# Shaping a Nanobody Against Cyclic Pyranopterin Monophosphate Synthase

The starting design was a 113-residue nanobody that sat with all three complementarity-determining regions (CDRs) against cyclic pyranopterin monophosphate synthase from Alteromonadales. CDR1 lay where the target's helices met a strand, CDR2 rested across the strands, and CDR3 reached the end of one of them. All structures and binding outcomes described here were computed rather than measured.

Target sequence: MATFSHLNAGGEANMVDVSDKAVTVREATAQGYLYTSPEVIDQISNATIAKGDVFAVARIAGIQGAKRCADLIPLCHPLALSKVDVNFAIEPENNRIKTTCFCKLNGKTGVEMEALTGVNVALLTLFDMCKAIDPGMRLEGIQVLDKKGGKTGHWKSDNESTSSHTNDKKTLGE

Starting nanobody: QVQLVESGGGLVQPGRSLRLSCAASGYDLRYYETAWYRQAPGKQRELVASILTEYYINYADSVKGRFTISRDNGKNTVYLQMNSLKPEDTAVYYCNVGDGGYWGQGTQVTVSS

This is the structural model for those sequences.
């Protein structure tokens, strides 16, 4: 019975009934990138030295985005997240900033949508902060890295993220 | 100017332990993925361990269960605890910050009976 979850028998949009699902620990991590210019990377790197946490606004935005996922994605259940952790990693060789969002709760549904929403909102906030310098930036590579809990146990992306001979330019898509 | 200073290498007998340190100045390691690589003579440099966050750590298969990467953000330092050392762990160990962006000069580890 492998069908779309958010359609009923009549093919209409439907919020999935989770009344009978067990409450379990649910975790997910999502990732995405802001691809930018050497100038933005240099200015952000210098600012982390001179000014401390230059990512604070984007971190808070990502946290709020994850918490408000059901407001943005209409058929997602509203969830009381127990933890949201948004992090940034500057990658100067590739002129990009990695953003990750980790979400956790005890609940009846997974939290990968909340993690994805957190990444997207954090990336949009970074774009807004840097757009005067580089209006041509791109938000790319947004994906779930892993999720844990529920019936499926532990799912993990096989997108080369773990073995990481990351110097090879061709590995970005593969 | 930004610097990475590795320390803690040396000559040890098989089965012993070493702890490598990489102290960063000019970077805030919270905002970079950090890693240890190693290169034995005549071989390619290989990833040993990497840490993105406390929730996202990777190890090479050859070191799993023996080596532990960690980071102390207050000291701006990344560590590699190397237990149960074997002769095949002999290499120059390099600190890497920013997924290939910045490299230390390396510290020699020699495991010899």
């Amino acid at each position: 019975m492998a069908t779309f979850s958010h359609l009923n028998a009549g093919g209409e949009a439907n919020m999935v009934d989770v009344s009978d699902k067990a409450v379990t620990v649910r975790e997910a991590t999502a990732q995405g990138y802001l691809y930018t210019s050497p100038e933005v990377i240099d200015q952000i790197s210098n600012a982390t030295i001179a000014k401390g946490d230059v990512f604070a606004v984007a971190r808070i935005a990502g946290i709020q985005g994850a918490k408000r996922c059901a407001d943005l994605i209409p058929l997602c259940h509203p969830l009381a997240l127990s933890k949201v952790d948004v992090n940034f990693a500057i990658e100067p060789e590739n002129n990009r900033i990695k953003t990750t969002c980790f979400c956790k709760l005890n609940g009846k549904t997974g939290v990968e949508m909340e993690a994805l929403t957190g990444v997207n909102v954090a990336l949009l906030t970074l774009f807004d902060m840097c757009k005067a310098i580089d209006p041509g930036m791109r938000l790319e590579g947004i994906q779930v890295l892993d999720k844990k809990g529920g019936k499926t146990g532990h799912w993990k992306s096989d997108n080369e993220s773990t073995s990481s001979h990351t110097n090879d330019k061709k590995t970005l898509g593969e | 100017q930004v610097q990475l200073v590795e320390s803690g290498g040396g000559l040890v007998q098989p089965g012993r332990s070493l702890r490598l340190s990489c102290a960063a100045s000019g970077y805030d390691l919270r905002y970079y993925e950090t890693a240890w690589y190693r290169q034995a003579p005549g071989k390619q440099r290989e990833l040993v361990a990497s840490i993105l966050t406390e929730y996202y750590i990777n190890y090479a298969d050859s070191v799993k269960g023996r080596f532990t990467i960690s980071r102390d953000n207050g000291k701006n330092t990344v560590y590699l605890q190397m237990n149960s050392l074997k002769p095949e762990d002999t290499a120059v160990y390099y600190c890497n910050v920013g997924d290939g962006g910045y490299w230390g000069q390396g510290t020699q580890v020699t495991v010899s009976s």

Residues are numbered sequentially along each chain, not by an antibody scheme. Each mutant was made from, and compared with, the best design so far, called the template.

## CDR1 between helix and strand

The first mutant carried Y31V. The binder's Tyr31 lay against target Thr48, Asp53, Phe55 and Ile90, hydrogen-bonded to Asp53, and paired its backbone with that of Ile90. Predicted binding under Y31V was preserved, and the template stayed unchanged. In a shifted pose, valine gave up Thr48 and Asp53 but kept Phe55, Ile90 and the backbone bond, which suggests that these were the more important contacts.

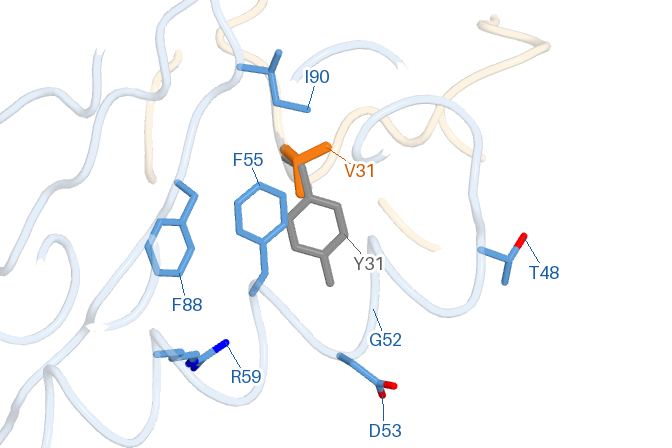
Y31V, with the old side chain in gray, the new one in orange, and target residues including Thr48, Asp53, Phe55 and Ile90 in blue. In every panel, a dashed line is a polar contact in that particular model; only those that persist from model to model count as bonds in the text.

Y31T replaced the same tyrosine, with its contacts to helix and strand, by a polar residue shaped like valine. The predicted effect on binding was unfavorable. The binder moved, and threonine retained Phe55 and the backbone bond but no longer packed against Ile90. Since threonine has a hydroxyl where valine has a methyl group, this patch probably prefers a nonpolar surface.

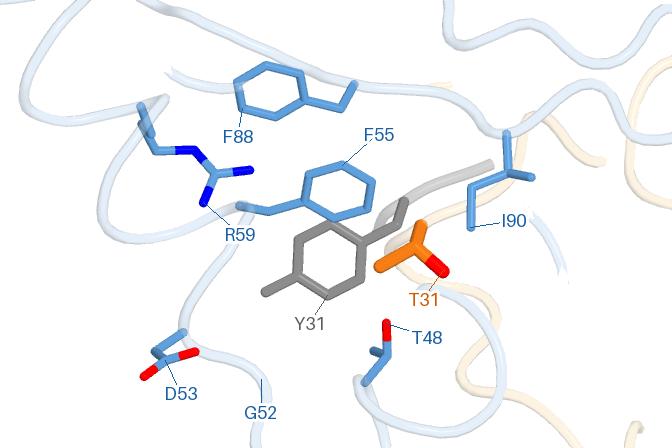
Y31T beside target Thr48, Asp53, Phe55 and Ile90.

## CDR2 on the strands

Y55R changed a binder tyrosine that leaned on target Lys83 and hydrogen-bonded to it. Introduced into this binder, the edit was a predicted improvement, and the mutant became the template. The pose adjusted, with arginine forming a salt bridge to target Asp85 and resting on Phe102, while the binder's Tyr56 gained packing against target Thr29 and a hydrogen bond to Asp146. A long side chain with a flat, positive tip plausibly suits a site where an acid adjoins an aromatic ring.

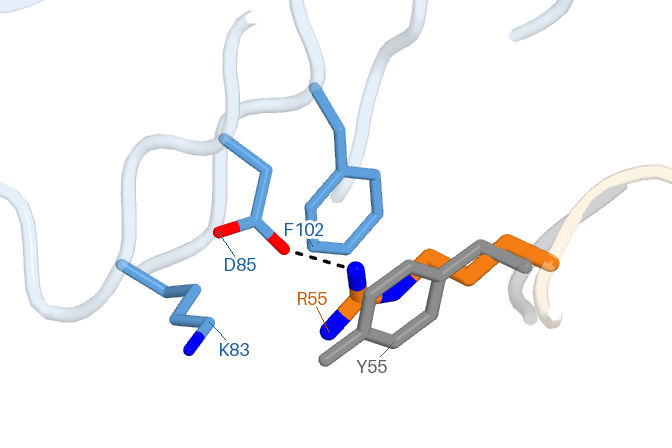
Y55R beside target Lys83, Asp85 and Phe102.

## Light contacts in CDR1 and CDR3

Y27W enlarged a binder tyrosine that only grazed target Ile49. Judged against the template, it conferred diminished binding in the prediction. Tryptophan made the same marginal contact, although the pose changed. The contacts do not explain the loss.

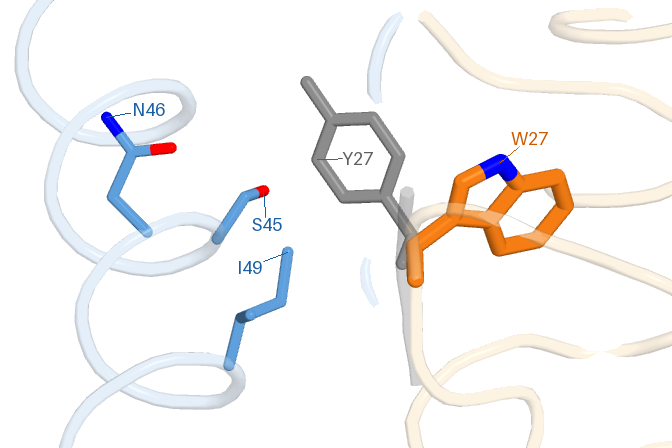
Y27W near target Ser45, Asn46 and Ile49.

G98P put a rigid ring in place of the binder's Gly98, which lay just within reach of target Ile90, Glu91 and Pro92. The model suggested that this left affinity far lower than before. Proline only skimmed target Glu93, Ser164 and His165 in an altered pose, and the binder's Tyr102 came away from target Pro92. CDR3 may need a backbone shape that glycine allows and proline forbids.

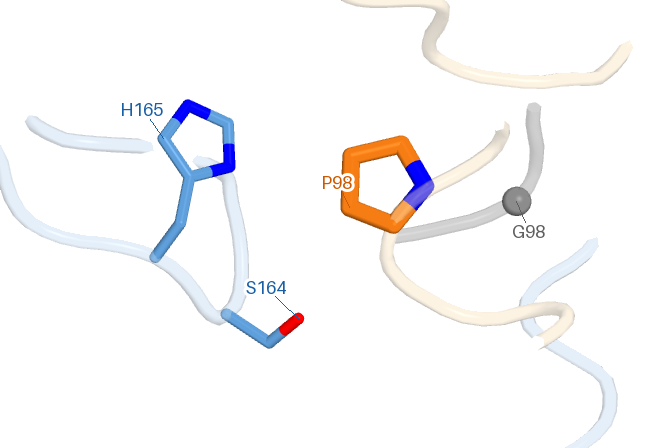
G98P near target Ser164 and His165, with the old binder laid onto the new pose.

Y27S removed the binder's aromatic ring at the fringe of target Ile49. The computed result read as a probable gain in affinity, and Y27S joined Y55R in the template. Serine was no more engaged with Ile49 than tyrosine had been, so direct contacts offer no explanation. Taken with the tryptophan mutant, it hints that less bulk here helps CDR1 settle.

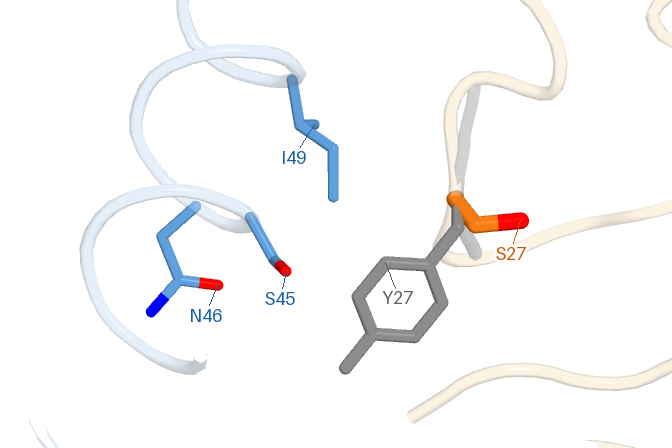
Y27S near target Ser45, Asn46 and Ile49.

G98L added a branched, nonpolar side chain to the binder glycine near target Ile90, Glu91 and Pro92. Predicted binding under this edit was severely impaired. The mutant could not be placed reliably on the target, so its contacts are unknown. With both proline and leucine faring badly, the position appears to need glycine's small size or flexibility.

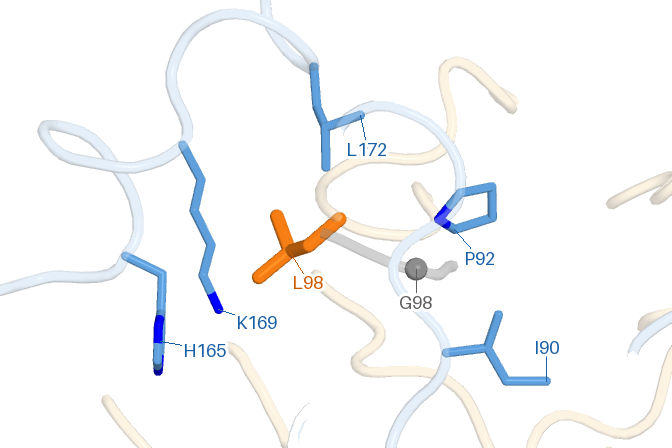
G98L with target Ile90, Pro92, His165, Lys169 and Leu172.

## The strand face and its helical border

Y56E altered the binder's Tyr56, which rested on target Thr29 and hydrogen-bonded to both Thr29 and Asp146. Its computed effect on binding was unfavorable. Glutamate lost these interactions and merely brushed target Thr100. Elsewhere, binder Leu52 gained contact with target Ala89, while binder Leu47 left target His165. Glutamate probably lacked the ring's reach, and its charge may have been unwelcome near Asp146.

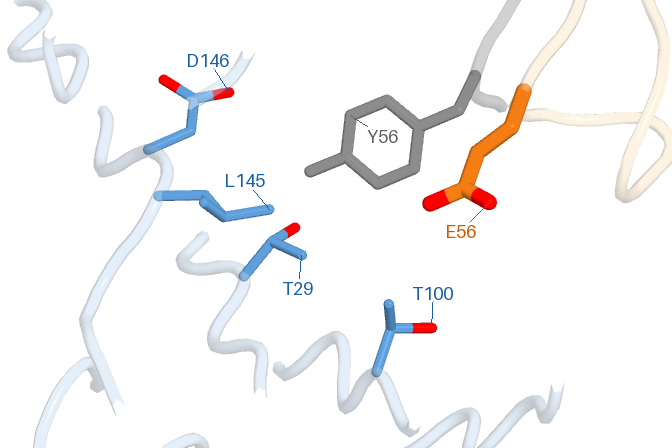
Y56E with target Thr29, Thr100, Leu145 and Asp146.

R55Y restored the original tyrosine in place of the binder arginine that engaged target Asp85 and Phe102. In this binder, the reversion was a predicted setback. The pose shifted, leaving tyrosine in faint contact with target Lys83 and Asp85. Binder Tyr56 lost its bond to target Asp146, and binder Leu47 parted from target His165. Arginine's advantage therefore held with Ser27 in the binder, probably through the salt bridge and the pose it supported.

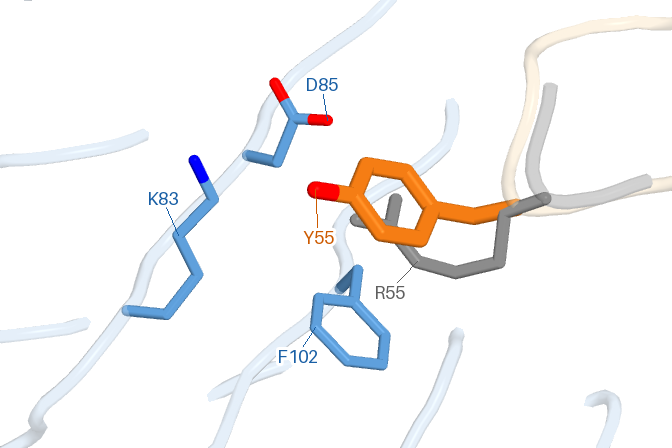
R55Y beside target Lys83, Asp85 and Phe102.

Y31R introduced a charge at the binder's Tyr31, which in this template packed against target Thr48, Phe55 and Ile90 and kept its backbone bond to Ile90. Relative to the template, the edit greatly diminished modelled binding. No dependable pose emerged. The likely cost was burying a charge in a largely nonpolar patch, consistent with valine being tolerated and threonine less so.

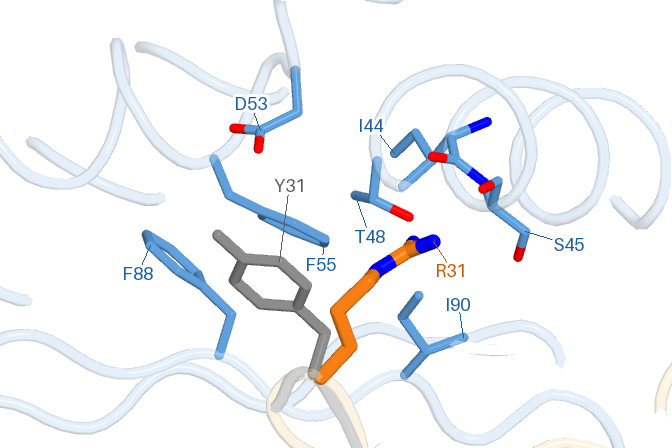
The Y31R mutant laid onto the earlier design's pose, with target residues including Thr48, Asp53, Phe55 and Ile90.

## CDR2, CDR3 and the target's C-terminal tail

G100V gave a side chain to a binder glycine that scarcely met target Glu93. The model left affinity about where it was, and the edit was not kept. Valine lay loosely by Ser164, His165 and Thr171 in the target's tail. Binder Glu33 gained packing against target Ser163 and a hydrogen bond to the Ser164 backbone, and the backbone of binder Gly98 bonded to target His165. Extra contacts evidently did not guarantee a better prediction.

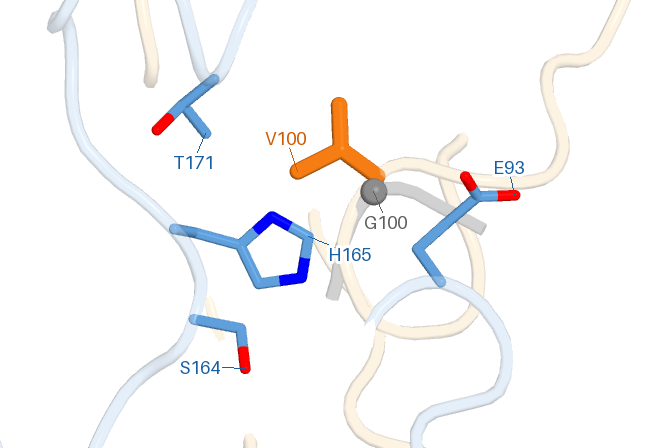
G100V with target Glu93, Ser164, His165 and Thr171.

N58E placed an acid at the binder's Asn58, which made only glancing contact with target His165. The prediction pointed to no real difference in affinity, and the template was retained. Glutamate remained equally peripheral, which probably explains why the charge mattered so little.

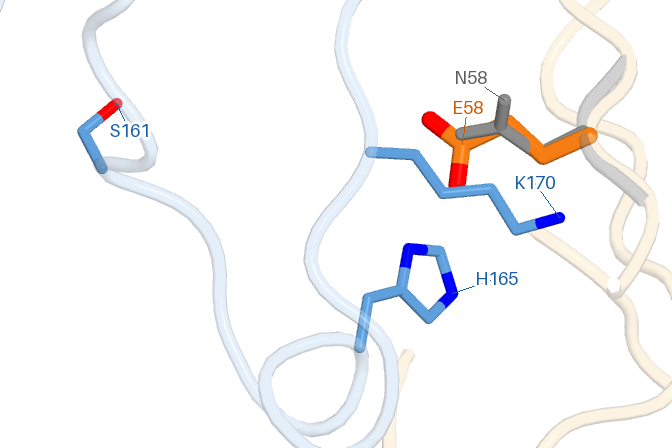
N58E near target Ser161, His165 and Lys170.

R55N substituted a short, neutral amide for the binder arginine lying against target Asp85 and Phe102. Modelled binding under R55N was sharply impaired. Asparagine hardly reached target Lys83 and Asp85, and as the pose moved, binder Tyr56 lost its hold on target Thr29 and binder Leu47 left target His165. Removing both length and charge seems to have unsettled the neighboring contacts too.

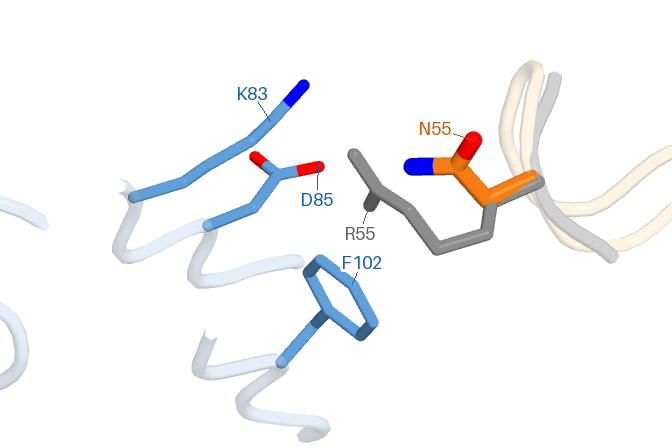
R55N beside target Lys83, Asp85 and Phe102.

N96I changed the binder's Asn96, a CDR3 residue with no consistent partner on the target. The predicted effect on binding was favorable, and N96I was carried forward with Y27S and Y55R. Isoleucine packed against target His165. Binder Glu33 also gained contact with target Ser163 and a hydrogen bond to the Ser164 backbone, and binder Tyr56 reached target Thr162. A nonpolar seat for the histidine ring probably helped hold the tail against the nanobody.

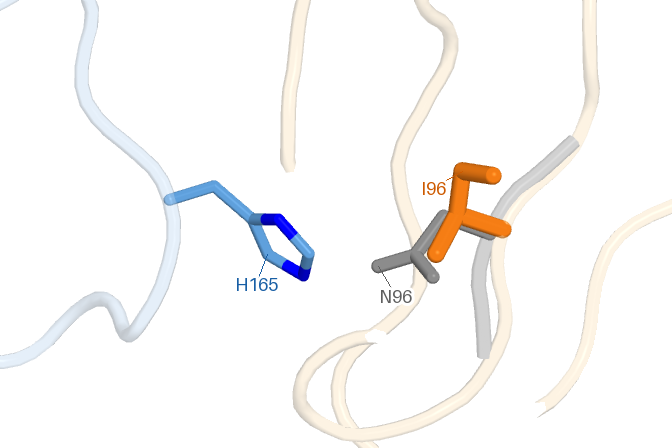
N96I beside target His165.

## Along the target from Asp85 to Asn94

D99V removed a binder aspartate that sat close to the like charge of target Glu91. That aspartate also packed against Glu91 and Glu93, and hydrogen-bonded to the target backbone at Glu93 and Asn94 and to the Asn94 side chain. Introduced into the template, the edit was a computed setback for binding. Valine touched target Glu91, Ser164 and Lys169 but made none of those bonds. Binder Glu33 and Tyr37 gained hydrogen bonds to the tail, while binder Arg55 came near the positive charge of target Lys83. The lost bonds apparently outweighed any relief from repulsion at Glu91.

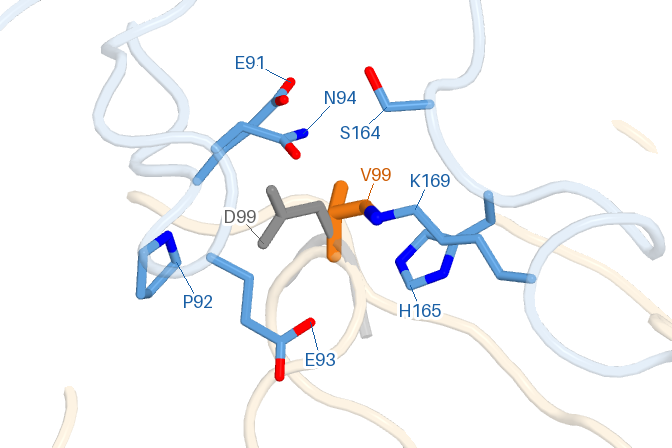
D99V with target residues including Glu91, Glu93, Asn94, Ser164 and Lys169.

Y32S shortened the binder's Tyr32, whose ring lay on target Ile90 and Pro92 and which hydrogen-bonded to Ser45. Compared with the template, it conferred much weaker predicted binding. Serine only skirted target Ala89 and Ile90, and new contacts from binder Glu33 and Leu47 to target Ser164 and Asn167, respectively, did not compensate. The ring probably served both to cover a nonpolar surface and to carry its hydroxyl out to the helix.

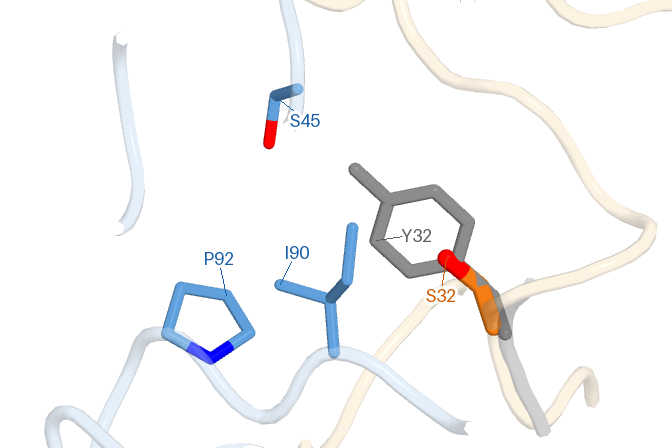
Y32S beside target Ser45, Ile90 and Pro92.

R55K exchanged one positive side chain for another where the binder's arginine paired with target Asp85 and lay on Phe102. The model suggested lower affinity than before. Lysine kept Phe102 but formed no salt bridge, and binder Tyr56 stopped packing against target Thr29. Charge alone thus seemed insufficient, and arginine's longer reach and forked tip probably fit the carboxylate better.

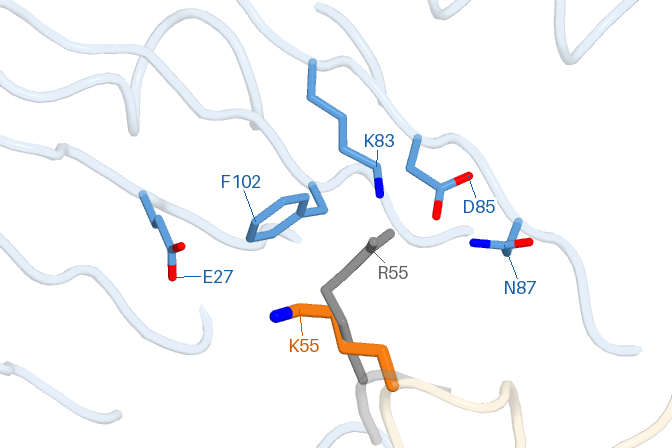
R55K with target Glu27, Lys83, Asp85, Asn87 and Phe102.

## The whole interface

The best design overall was Y27S/Y55R/N96I. It was predicted to bind far better than the starting nanobody, and its interface was modelled with confidence.

Final nanobody: QVQLVESGGGLVQPGRSLRLSCAASGSDLRYYETAWYRQAPGKQRELVASILTERYINYADSVKGRFTISRDNGKNTVYLQMNSLKPEDTAVYYCIVGDGGYWGQGTQVTVSS

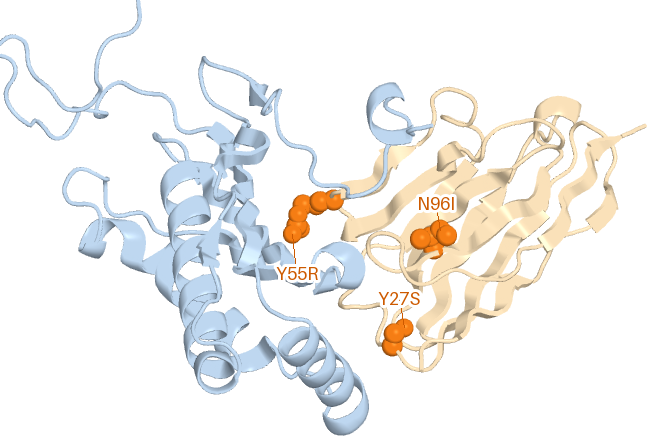
The final complex, with the target in pale blue, the binder in pale orange, and side chains that differ from the start as orange spheres.

Where the target's helices meet its strands, the predictions favor an aromatic or nonpolar side chain at binder position 31, against target Phe55 and Ile90, and tyrosine at binder position 32, spanning target Ile90, Pro92 and Ser45. On the strand face, they favor binder Arg55 for target Asp85 and Phe102, and binder Tyr56 for target Thr29 and Asp146. In CDR3, they favor nonpolar Ile96 against target His165, glycine at position 98, and Asp99 for its hydrogen bonds to target Glu93 and Asn94. At the binder's margins, a small serine is preferred at position 27, while Glu58 and Val100 are tolerated without benefit.

The same predictions argue against threonine or arginine at binder position 31, trading the tyrosine at 32 for serine or that at 56 for glutamate, enlarging position 27, crowding or stiffening position 98, and making position 99 nonpolar. They also disfavor every alternative to arginine tried at position 55, including lysine with its identical charge.